A phenylalanine on a beta strand marks this site on a DUF3055 family protein from Halobacillus. In the starting design, a 92-residue minibinder lays its first helix across that ring and the hydrophobic surface around it, while its first strand pairs with a strand near the target's N-terminus. All structures and outcomes here are model predictions; none comes from an experiment.

Target sequence: MAERPFLEDFTQETSTRFVCFTAGSHRFELALMKADHFNNQTMVINLHKNRQALLDHETISKDGHLEHLFQLSAIEAEELRNYLPDLL

Starting binder: SRVRRMAKVAVALARYFRQQRKDKGRIRVILRPHADDGDYTVDVIVTDDGVDVTLTMPAGPDTAGYPVVDGYAIVEMDLPADFEDSDDVVDD

Each variant makes replacements in the parent sequence, the best binder so far, and they carry forward only if it outperforms that parent.

F17Y+L31V outperforms the starting design in silico and becomes the parent sequence. Binder F17 rested against target H37, whereas the tyrosine only grazes target F10, Q12, H37 and F38. Valine, which suits beta strands, firms up a faint contact with target T16. Either replacement could be responsible.

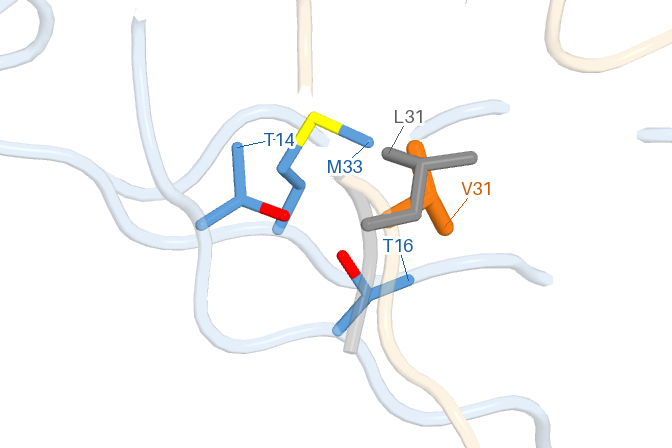
L31V, with the old side chain in gray, the new in orange, and target T14, T16 and M33 in blue. Each close-up shows one of several predicted models, with close polar atoms joined by dashes; the text follows the consensus of the predictions, so the two can differ.

With R5H+I30T, predicted affinity falls. Histidine still meets target F18 and L47. Threonine preserves the strand pairing but gives up isoleucine's contacts with target T11 and E13, and binder R26 loses its salt bridge to target D9. Looser packing along the strand may contribute.

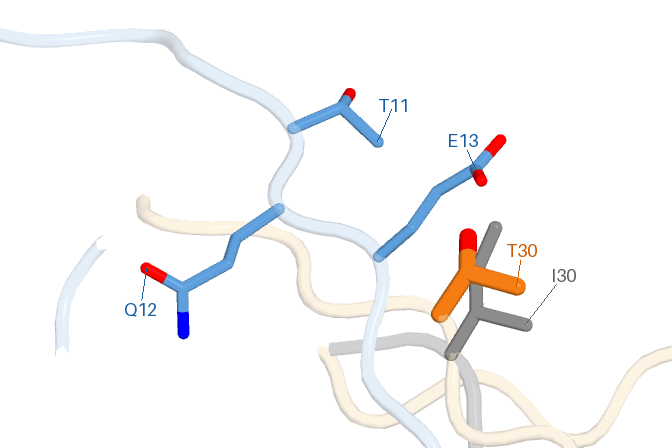
I30T beside target T11, Q12 and E13.

A12P+L13Y underperforms badly in silico, and the binder can no longer be placed reliably. Binder A12 sat against target I45 and Q52, and binder L13 against target M33. Proline probably disrupts the helix, and tyrosine may crowd its neighbors.

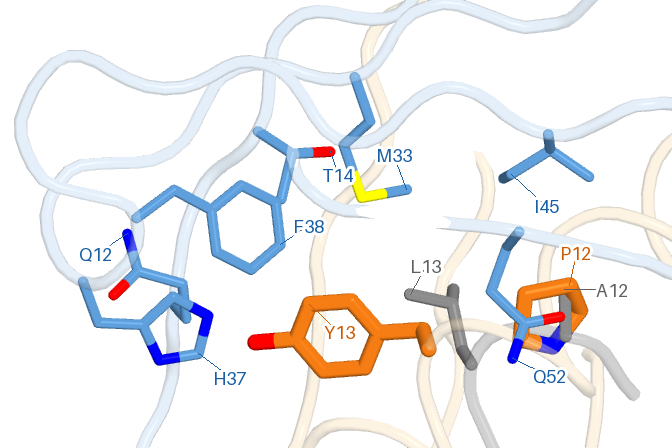
A12P+L13Y near target M33, H37, F38, I45 and Q52.

M6F+R28E+D88L lowers predicted affinity. Phenylalanine keeps the helix's contact with target F18, glutamate stays paired and adds a hydrogen bond to target T11, and leucine brushes target N50 from the tail. These contacts do not explain the decline.

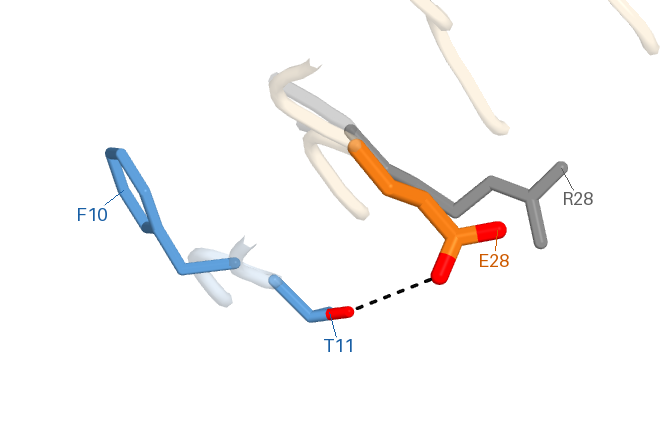
R28E beside target F10 and T11.

I27D+P33I leaves predicted affinity about level, although the pose moves. On the binder strand, position 27 trades target F10 for F6, and position 33 trades target F18 for T14. New backbone hydrogen bonds to target F6 may offset those that binder R26 loses to target E8 and F10.

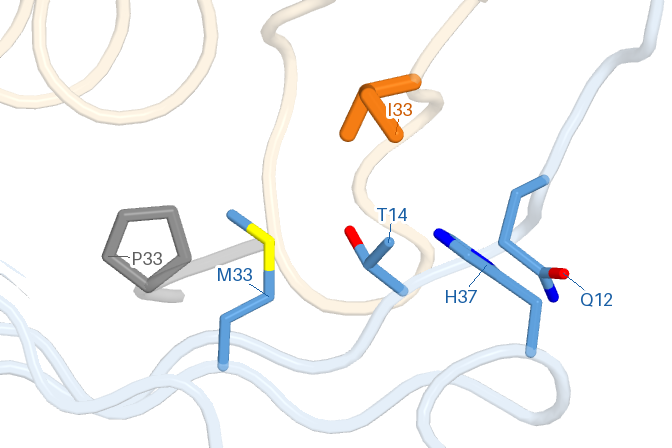
P33I near target Q12, T14, M33 and H37, with the old binder laid onto the new pose.

R28A+I30T underperforms in silico. Both strand positions retain their backbone hydrogen bonds, but neither smaller side chain rests on target T11 any longer. Pairing alone may not be enough here.

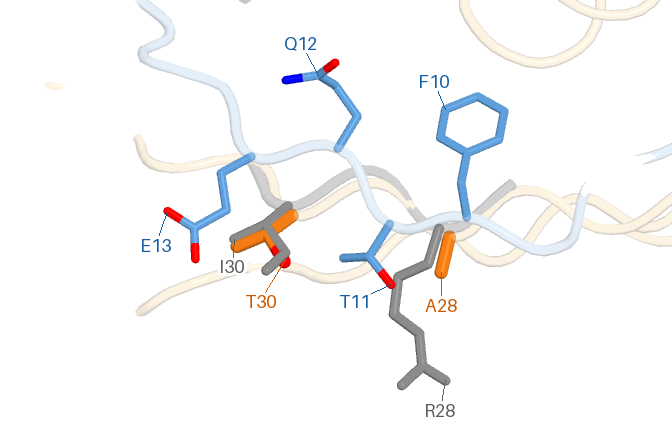
R28A+I30T along target F10 through E13.

For A12Y+K24M+V31Y, predicted affinity falls steeply. Binder Y12 gains hydrogen bonds to target N50, position 24 remains peripheral, and position 31 still meets target T16. However, binder P33 leaves target F18, and the salt bridge to target D9 disappears. The bulky tyrosines may wedge apart surfaces that smaller residues let close.

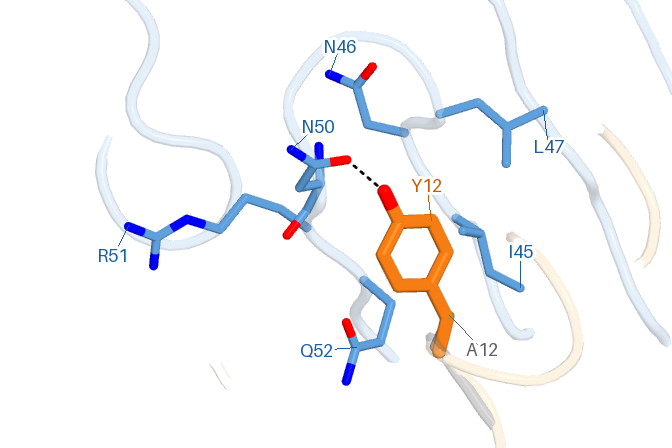
A12Y among target I45, L47, N50 and Q52.

V9W+L13V+R21N underperforms by a wide margin in silico. Where binder V9 met target F18, tryptophan also reaches target T16, A31 and M33, and the binder shifts. Position 13 holds on to target M33, while asparagine drops the loop's salt bridge to target E8. The large ring may win its extra contacts by displacing the helix.

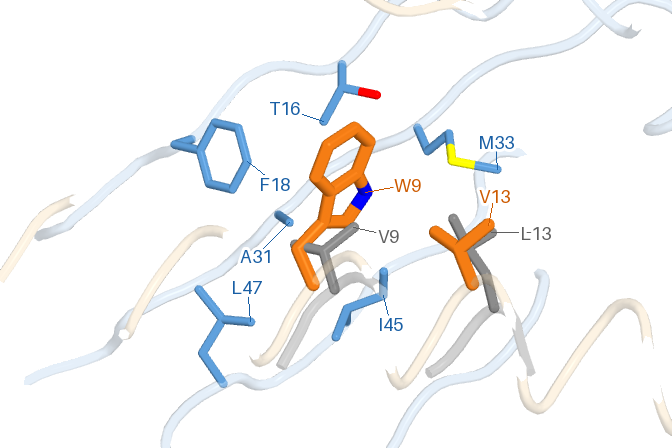
V9W+L13V near target T16, F18, A31 and M33.

D87E+D88N makes little difference to predicted affinity. In the tail, position 87 keeps its backbone hydrogen bond to target N50 but loses a salt bridge to target R51, and the new asparagine skims target N50. That salt bridge appears dispensable.

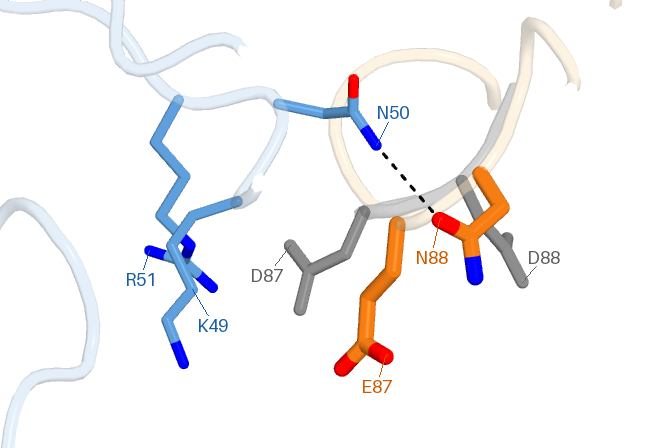
D87E+D88N beside target K49, N50 and R51.

With R5K+Y16D+V29M, predicted affinity drops. Binder Y16 covered target H37, F38, M43 and L54; aspartate keeps only the methionine contact and a hydrogen bond to the histidine. Lysine lets go of target L47, while binder M29 reaches target T14, H37 and F38. A short, charged group on a largely hydrophobic patch is a plausible cause.

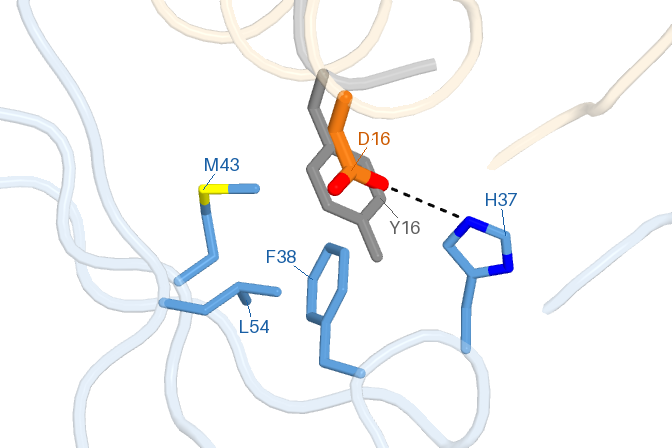
Y16D facing target H37, F38, M43 and L54.

V31P roughly ties the parent sequence in silico. Proline surrenders valine's contact with target T16, but binder V29 gains contact with target T14, and binder R32 forms a backbone hydrogen bond there. The strand seems to compensate locally.

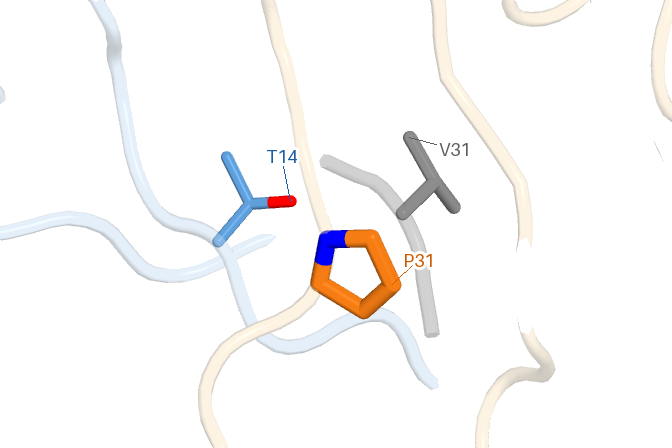
V31P near target T14, with the old binder laid onto the new pose.

P33I alone raises predicted affinity and joins the parent sequence. Proline lay against target F18; isoleucine settles onto target T16 and M33. The strand pairing also slides by two residues, so binder I30 now bonds with target F10 and Q12 instead of Q12 and T14. Isoleucine offers a branched hydrophobic side chain and the backbone NH that proline lacks, probably making a better strand. In the earlier combination, I27D apparently canceled this benefit.

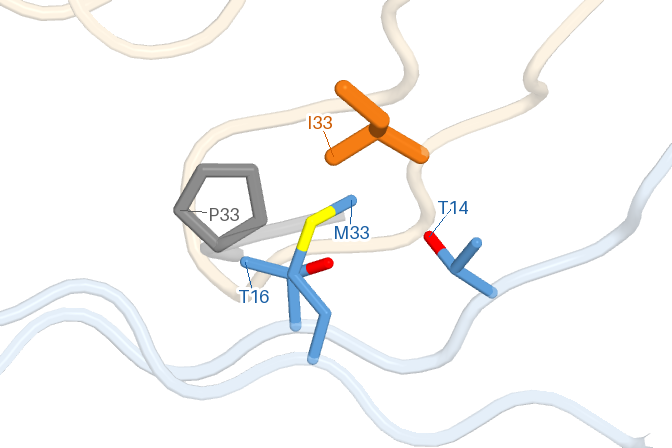
P33I near target T14, T16 and M33, with the old binder laid onto the new pose.

With L13V+I27S, predicted affinity holds steady. Valine still reaches target M33, while serine largely abandons isoleucine's contacts with target L7 and E8. A new hydrogen bond from binder Y17 to target H37 may help. This tolerance suggests that V9W or R21N drove the earlier steep loss involving L13V.

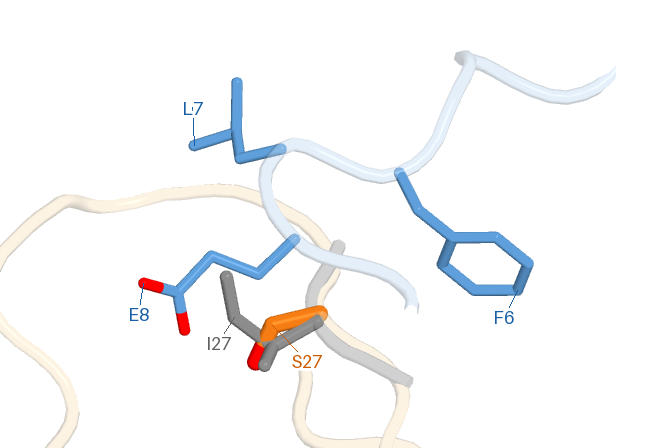
I27S beside target F6, L7 and E8.

I30T by itself performs on a par with the parent sequence in silico. In the shifted pairing, either residue bonds to the backbone of target F10 and Q12 and leans on target T11. Threonine's similar branched shape seems sufficient in this pose.

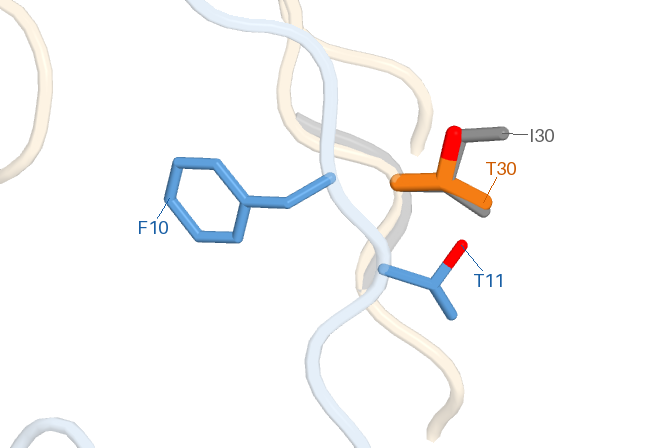
I30T beside target F10 and T11.

I27S on its own leaves predicted affinity essentially unchanged. Serine only skims target F6 and E8, and binder D23 parts from target L7. Side-chain packing at this end of the strand seems to matter little.

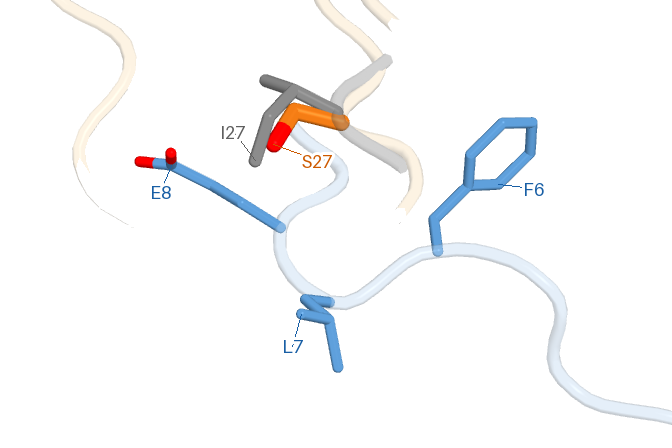
I27S near target F6, L7 and E8.

G25Q+D37F underperforms in silico. These loop positions lose their faint contacts with target L7 and F18, respectively, which hardly explains the result. Glycine may permit a turn that glutamine resists, or the phenylalanine may be left exposed.

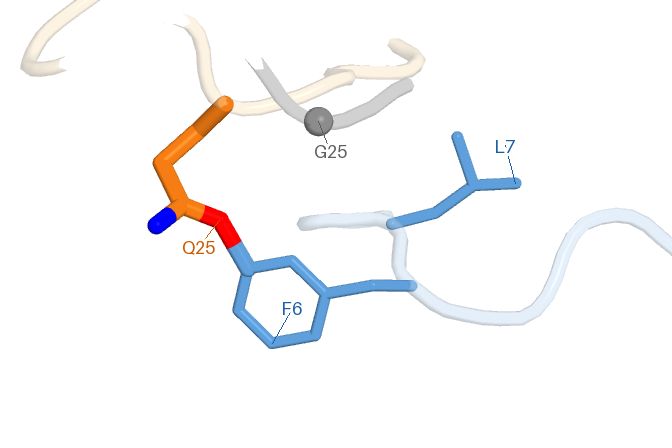
G25Q near target F6 and L7.

With I30T+D52P+D85N, predicted affinity rises, and all three replacements carry forward. Threonine preserves the strand contacts, position 52 stays off the interface, and the tail's new asparagine comes to rest on target N50. Since I30T alone was neutral, the gain likely involves the tail contact, an effect of proline on the fold, or the removal of negative charges.

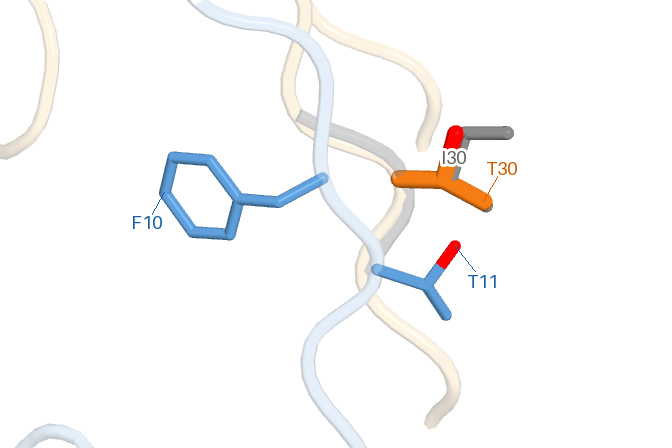
I30T next to target F10 and T11.

R21Y+V44L about matches the parent sequence in silico. Binder R21 has no stable partner in this pose, and tyrosine adds a hydrogen bond to target E8; position 44 remains out of contact. Binder R15 loses its hydrogen bond to target Q52, perhaps balancing the gains.

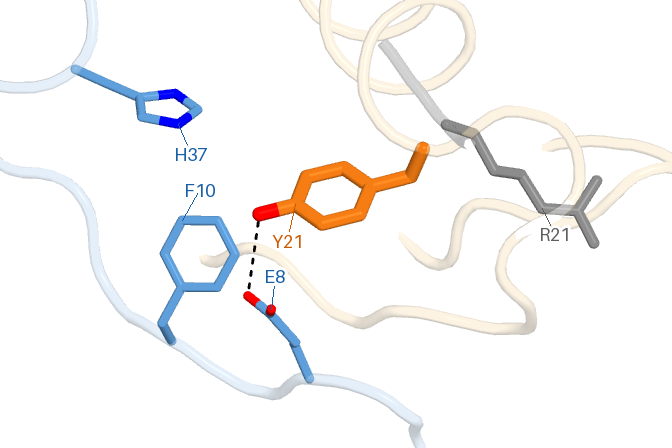
R21Y near target E8, F10 and H37.

Y16L+Y17S sends predicted affinity down. Leucine retains target F38 and M43 but misses L54, and serine loses tyrosine's glancing contacts with target F10, Q12, H37 and F38. Smaller side chains probably leave this end of the helix underpacked.

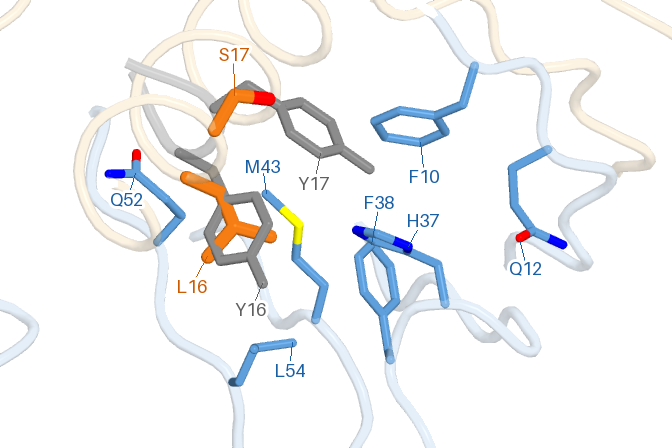
Y16L+Y17S facing target H37, F38, M43 and L54.

The best design overall is F17Y+I30T+L31V+P33I+D52P+D85N, which far outperforms the start in silico and has a confidently predicted interface.

Final binder: SRVRRMAKVAVALARYYRQQRKDKGRIRVTVRIHADDGDYTVDVIVTDDGVPVTLTMPAGPDTAGYPVVDGYAIVEMDLPADFENSDDVVDD

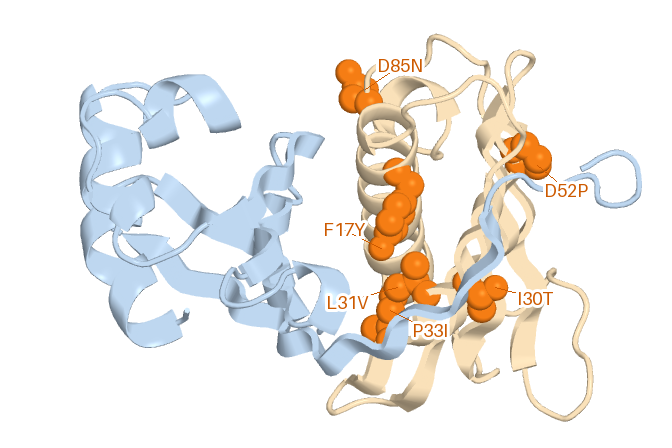
The final complex, with the target in pale blue, the binder in pale orange, and side chains that differ from the start as orange spheres.

The predictions favor a binder that covers this target's hydrophobic surface with a close-fitting helix. Binder R5, M6 and V9 gather around target F18, a small residue at binder position 12 fits against target I45 and Q52, and leucine or valine at position 13 meets target M33. Tyrosine at position 16 spans target F38, M43 and L54, while binder K8 and R15 hydrogen-bond to the backbone of target L47 and N50.

They also favor a binder strand that pairs along target L7 through T16. The clearest single preference is isoleucine over proline at binder position 33, against target T16 and M33. In that pose, position 30 accepts isoleucine or threonine and position 27 tolerates serine, while a polar tail including binder N85 meets target N50.

The predictions discourage proline within the helix, large rings at binder positions 9 and 12, a smaller or charged residue at 16, and aspartate at 27. Those cautions are inferences, because each comes from variants carrying several replacements.